Design review of a minibinder against a Fusobacteriaceae YlxR domain-containing protein

The starting design was a 63-residue minibinder that laid two helices across a mostly helical face of its target, a YlxR domain-containing protein from Fusobacteriaceae.

Target sequence: MSNTHIPERTCVLCRAKKDKSKLFRLAKVKEGFYEFDKEQKKQARAVYVCKSLTCLGRLAKHNKVKLDSQDLMAMLSIINKANKNYLNILNSMKNSGELVFGINLLFENIEHVHFIVLAQDISKKNEEKILRRINELKIPYVTAGTMKELGKIFNKEEITVIGIKDKNMARGLIED

Starting design: HQMTEEEREIREVIEELMEEIAKLMKEYIAKKENGDDEEEIEEIERKIYVLIQIIKQLLEALQ

Computed backbone of the complex, before any changes:
């Protein structure tokens, strides 16, 4: 795959700016009504929403960006499926010694980190801080699991972010 | 223990969704009494179900 820059878009709900791949695309059908453009093929104006539970929850009650229930359920299912995949992979790595946990250790070891897992419920402030650093270094990342879910895997109360130092383990996460 | 900003946001979204469910239940009752279109009524039911599923996932996030 080439090193083509992935376009960024702004989430209409939380205003976070992210790679387009981290956002749902909602294509306009009529004034106030949208449909989930899963395959990104619709030739219509669009808005974007983070692939996160909190943004999905705010979307589900939104007055001006309305979706039918079937689309909301499909989006929820995508978030859940991605979470299970990454959580299972992370659990298989928990005794490797190639993981760093939390923002401070991430930044201390950032030169050796090849892939990053962000918690779904990380604050916008912490997310922005991490993403600013990641974009400079072009480190790939995903958002998967809540802070408590990630913590449970590794016997900690909460984990905001996980850095993966092993290049081969990181490649496995990227390809899946 | 101080509640994190993230936990506070999750709780706020849950509260907002519960308020929306209450509004949808009132709308459901009104539309049934008025004899409105059945598909419209069924969509309200499905919407309530989806909101409940999102709330369940958010509650699991607080565990």
């Amino acid at each position: 795959m080439s090193n083509t820059h992935i376009p960024e878009r702004t989430c209409v709900l939380c205003r976070a700016k992210k790679d387009k791949s981290k956002l749902f695309r909602l294509a306009k059908v009529k004034e106030g009504f949208y449909e989930f453009d899963k395959e990104q093929k619709k030739q219509a104006r669009a808005v974007y929403v983070c692939k996160s539970l909190t943004c999905l929850g705010r979307l589900a009650k939104h007055n001006k960006v309305k979706l039918d229930s079937q689309d909301l359920m499909a989006m929820l299912s995508i978030i859940n499926k991605a979470n299970k995949n990454y959580l299972n992979i992370l659990n298989s790595m928990k005794n490797s010694g190639e993981l760093v946990f939390g923002i401070n250790l991430l930044f201390e070891n950032i030169e050796h980190v090849h892939f990053i897992v962000l918690a779904q419920d990380i604050s916008k402030k912490n997310e922005e801080k991490i993403l600013r650093r990641i974009n400079e270094l072009k480190i790939p990342y995903v958002t998967a699991g809540t802070m408590k879910e990630l913590g449970k895997i590794f016997n900690k109360e909460e984990i905001t972010v996980i850095g993966i130092k092993d290049k081969n383990m990181a490649r496995g996460l990227i390809e899946d | 223990h101080q509640m994190t900003e993230e936990e506070r946001e999750i709780r706020e979204v849950i509260e907002e969704l519960m308020e929306e469910i209450a509004k949808l239940m009132k709308e459901y009752i009104a539309k049934k009494e008025n004899g409105d279109d059945e598909e419209e009524i069924e969509e309200i039911e499905r919407k309530i179900y989806v909101l409940i599923q999102i709330i369940k996932q958010l509650l699991e996030a607080l565990q």

Every structure and effect described here came from computational prediction, and none was measured.

On the binder's first helix, V13 and L17 covered target G57, while E9 and E16 formed salt bridges with target R58 and K61. Near the binder's N terminus, E6 and E7 reached target S123 and K148. The second helix set V50, I54 and L58 against a hydrophobic patch made of target L53, L56, L72, M73 and L76. Each round made one replacement in the template, meaning the best design so far.

Round 1 tried R46Y, and predicted binding improved over the starting design. On the second helix, the arginine had only grazed target S69, whereas the tyrosine rested against both S69 and Q70, probably because a flat ring offers more packing surface. Elsewhere, binder V13, Q53 and Q57 gained contacts with target T54, M73 and N80, while binder E43 lost its hydrogen bonds to target S69 and binder L51 left target A60. This variant became the template.

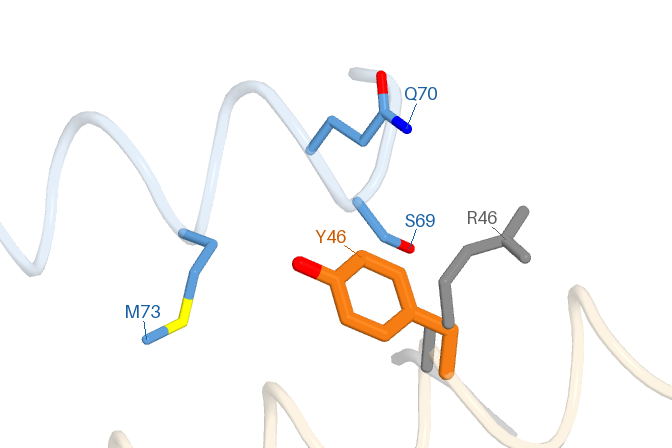
R46Y beside target S69, Q70 and M73, with the old side chain gray, the new one orange and target residues blue. Throughout, dashed lines are the polar contacts of just the one model drawn; the discussion ignores those that don't recur across predictions.

In round 2, predicted affinity after V13Y stood far below that of the template. The valine had sat on the first helix against target T54, G57 and R58, and the variant could not be placed reliably. Glycine lets a neighboring helix come very close, so there may have been no room for a ring.

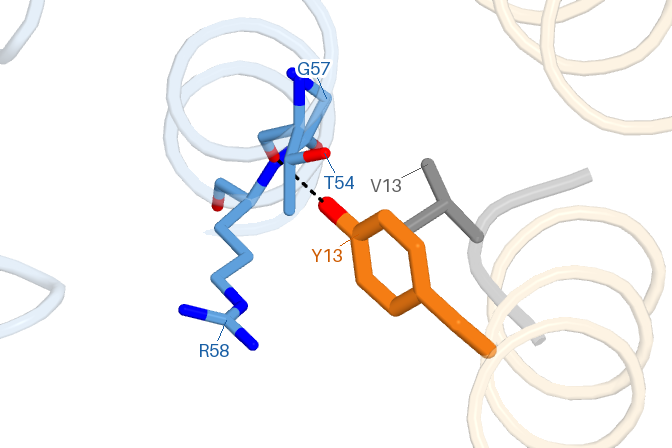
V13Y with target T54, G57 and R58.

In round 3, the K47L variant's affinity was estimated to be much lower than the template's. The lysine had hydrogen-bonded from the second helix to the backbone of target A60. Leucine, whose side chain cannot do that, lay against target S69. Binder Y46 picked up target M73 as binder Q53 lost it, and binder E6 and E7 lost their polar links to target S123 and K148. The lysine may therefore have helped position the whole binder.

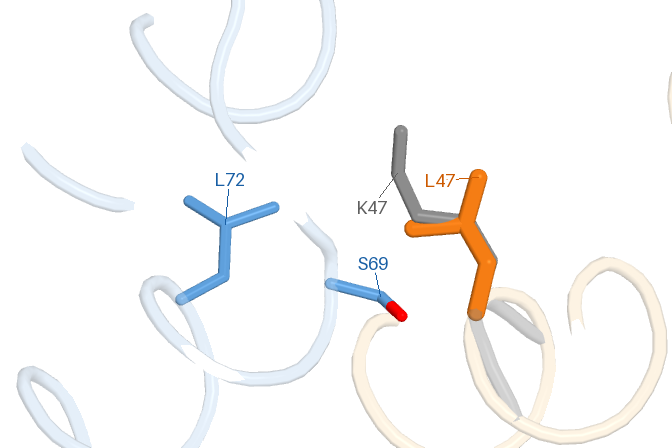
K47L with target S69 and L72, the old binder overlaid on the new pose.

Carrying L58F in round 4, the binder was expected to attach far less firmly. Both side chains touched target L53 and T54 from the end of the second helix. With phenylalanine, however, binder E7, V13 and K47 lost their respective contacts with target K148, T54 and A60, suggesting that the larger ring disturbed the fit elsewhere.

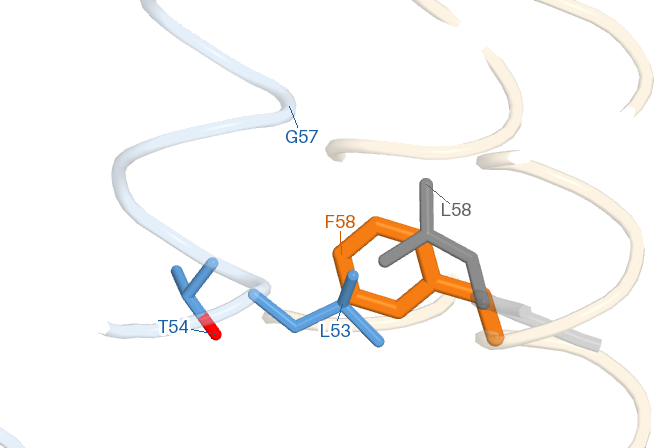
L58F with target L53, T54 and G57.

With Q57S in round 5, modelled binding improved. The glutamine, on the second helix, had leaned on target L53 and N80. Serine kept the L53 contact and hydrogen-bonded to N80, so its short side chain seems to have put a hydroxyl at a suitable distance from the amide. The replacement joined R46Y in the template.

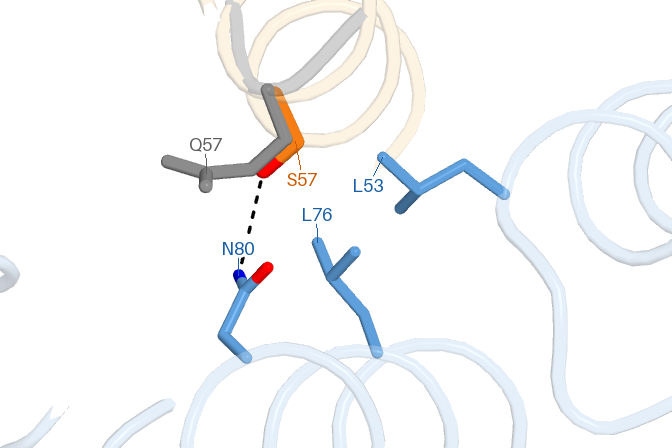
Q57S with target L53, L76 and N80, the old binder overlaid on the new pose.

Round 6 turned to E9S, which hurt predicted binding badly. The first-helix glutamate had touched target T54 and formed a salt bridge with target R58. Serine made no lasting contact and the binder shifted, consistent with the charge pair acting as an anchor.

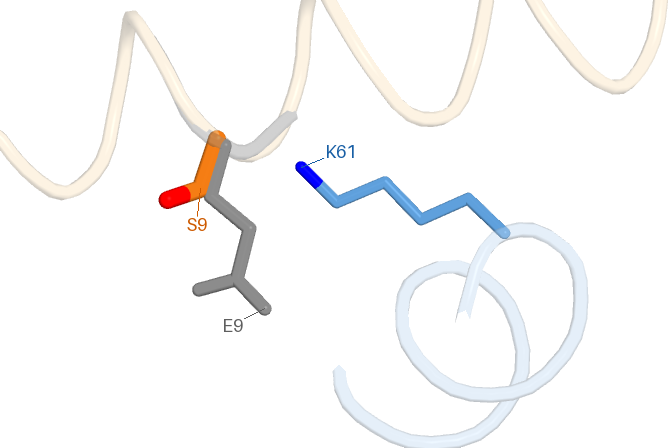
E9S with target K61, the old binder overlaid on the new pose.

Round 7 tried V13M, and computed binding weakened sharply relative to the template. Methionine kept the valine's contacts with target G57 and R58 but lost T54. Binder E12 and E16 also lost salt bridges to target R58, with E16 pairing with target K61 instead. As with tyrosine, a larger side chain appeared to suit this close approach poorly.

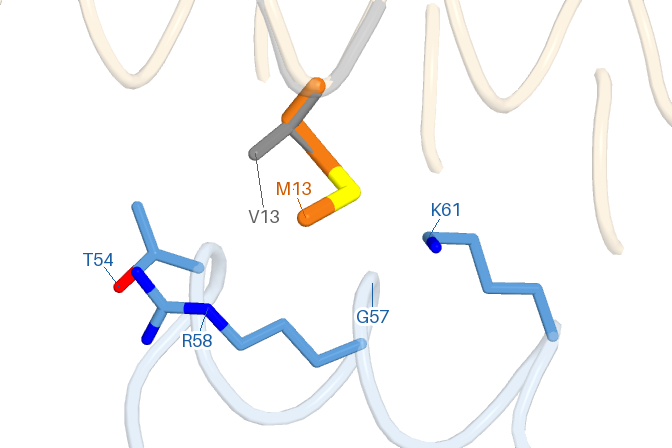
V13M with target T54, G57, R58 and K61, the old binder overlaid on the new pose.

In round 8, expected affinity after K56N fell far below the template's. This second-helix lysine had no stable contact with the target, yet the variant had no dependable placement. The contacts did not explain the result, although asparagine is generally less favorable in a helix.

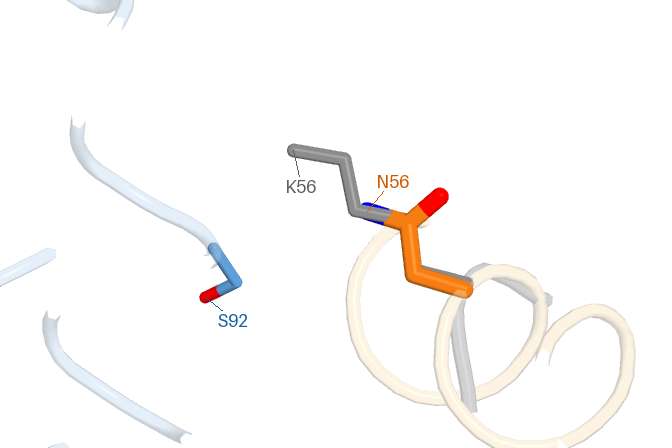
K56N with target S92, the variant overlaid on the earlier design's pose.

In round 9, the S57Y variant's affinity was estimated to be lower than the template's. Tyrosine touched target L53, L76 and N80 but gave up the serine's hydrogen bond to N80. Together with the earlier glutamine, this suggested that the bond was worth more here than extra bulk.

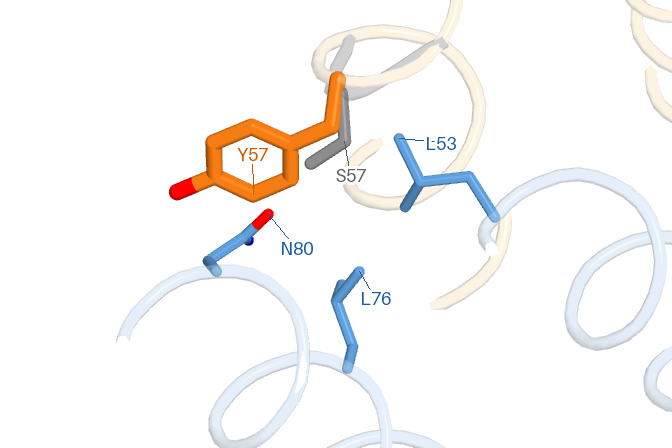
S57Y with target L53, L76 and N80, the old binder overlaid on the new pose.

Carrying E43Q in round 10, the binder was predicted to attach about as firmly as before. Position 43, on the second helix, had lost its hydrogen bonds in round 1, and neither side chain now held a steady target contact. Its charge seemed to matter little, and the template kept E43.

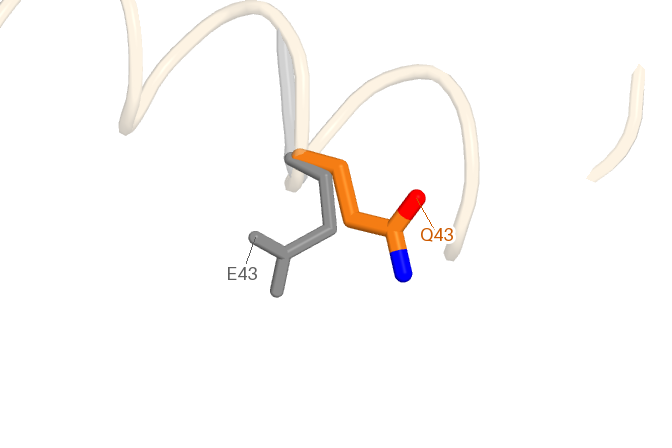
E43Q, the old binder overlaid on the new pose, with no target residue near enough to draw.

With L17Q in round 11, modelled binding suffered greatly. Like the leucine, glutamine lay against target G57 from the first helix, and it added a hydrogen bond to that residue's backbone. The bond probably failed to repay the cost of taking a polar amide out of water where a hydrophobic group had been.

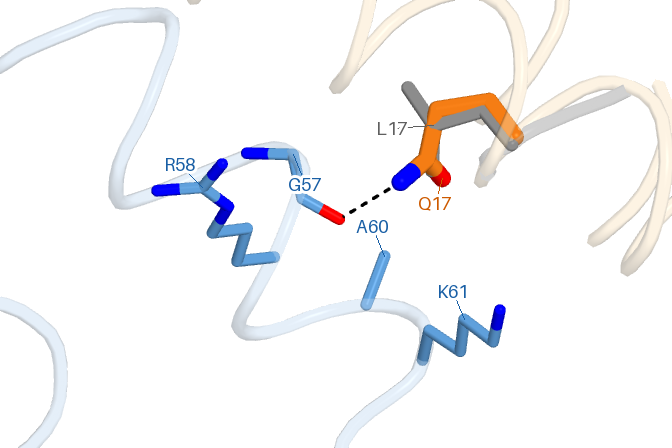
L17Q with target G57, R58, A60 and K61, the old binder overlaid on the new pose.

Round 12 turned to V13E, which severely hurt predicted binding. The valine's fit against target T54, G57 and R58 gave way to an uncertain placement. Although the nearby arginine offered an opposite charge, glutamate was likely too long and too polar for this tight spot.

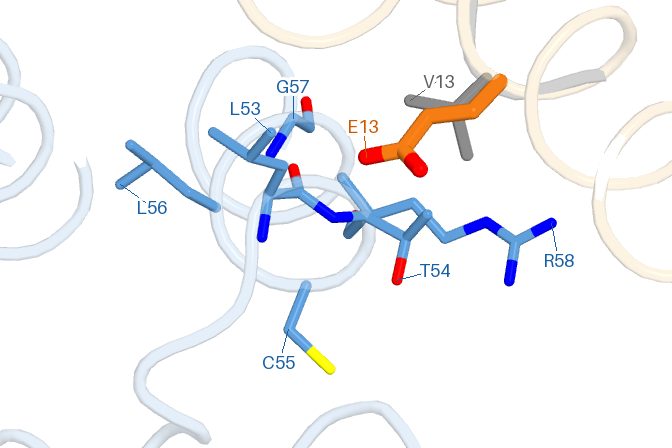
V13E with target L53, T54, C55, L56, G57 and R58, the variant overlaid on the earlier design's pose.

Round 13 tried E9D, and computed binding weakened greatly relative to the template. Aspartate kept the charge but only brushed target R58, without the glutamate's salt bridge or its contact with target T54. Read alongside E9S, this implied that the position needed reach as well as an acid.

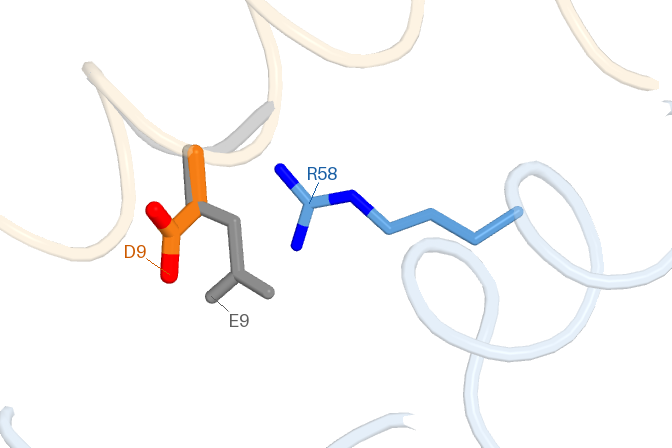
E9D with target R58, the old binder overlaid on the new pose.

In round 14, predicted affinity after I10M stood above the template's. The first-helix isoleucine had scarcely reached target T54, while methionine settled against it. The longer, flexible chain plausibly filled a gap, and the replacement was carried forward.

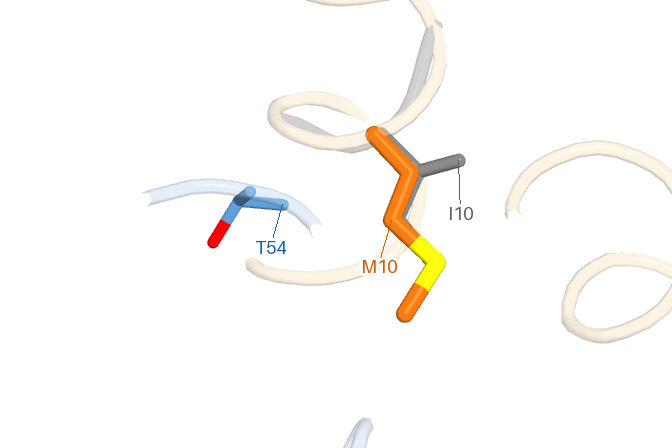
I10M with target T54, the old binder overlaid on the new pose.

In round 15, the I44T variant's affinity was estimated to be close to the template's. Neither residue engaged the target consistently from this second-helix position, which may be why the added polarity made little difference. The template kept I44.

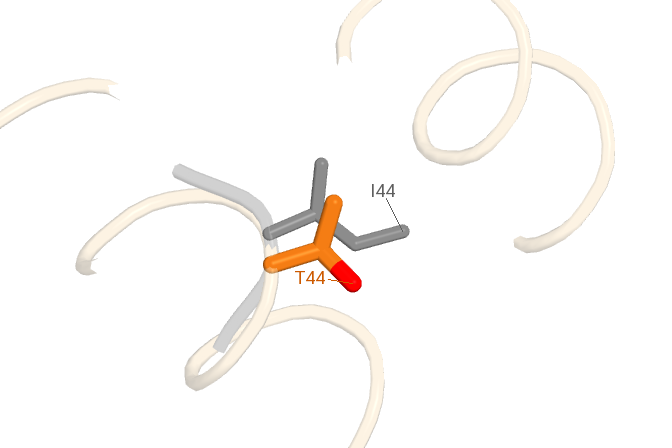
I44T, with no target residue near enough to draw.

Carrying E20Y in round 16, the binder was expected to attach less firmly. Both side chains met target K61 from the first helix, and binder E16 gained a salt bridge to that lysine. The contacts gave no clear reason for the decline, though removing an acid beside a positive charge may have contributed.

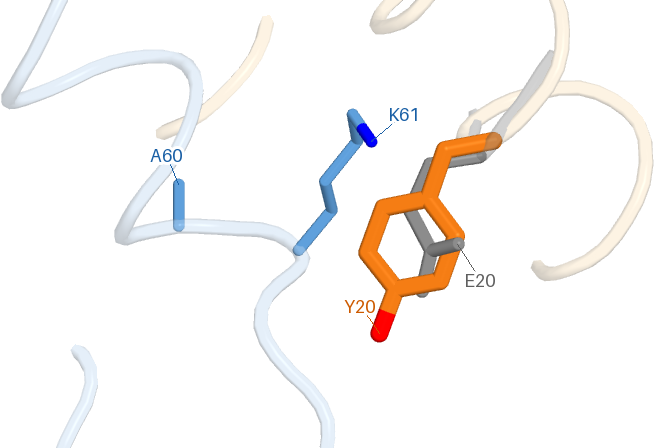
E20Y with target A60 and K61.

The best design overall was I10M/R46Y/Q57S, from round 14. It was predicted to bind far better than the starting design, with a confidently modelled interface.

Final design: HQMTEEEREMREVIEELMEEIAKLMKEYIAKKENGDDEEEIEEIEYKIYVLIQIIKSLLEALQ

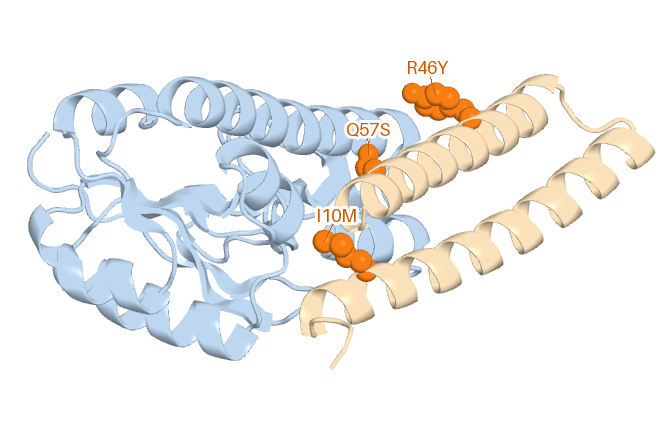
The final complex, with the target pale blue, the binder pale orange and the side chains that differ from the start as orange spheres.

On the binder's first helix, the predictions favored a compact valine at 13 and a hydrophobic leucine at 17 over target G57, with methionine at 10 reaching target T54. They also favored acids facing target R58 and K61, particularly a full-length glutamate at 9, and glutamate over tyrosine at 20.

On the second helix, they favored tyrosine at 46 against target S69 and Q70, lysine at 47 for the backbone of target A60, and serine at 57 for target N80. Binder V50, I54 and L58 covered the hydrophobic patch, though only L58 was tested. Binder positions 43 and 44 tolerated the replacements tried. The predictions argued against extra bulk at binder positions 13, 57 and 58, polar side chains at 13 and 17, a shorter residue at 9, leucine at 47 and asparagine at 56.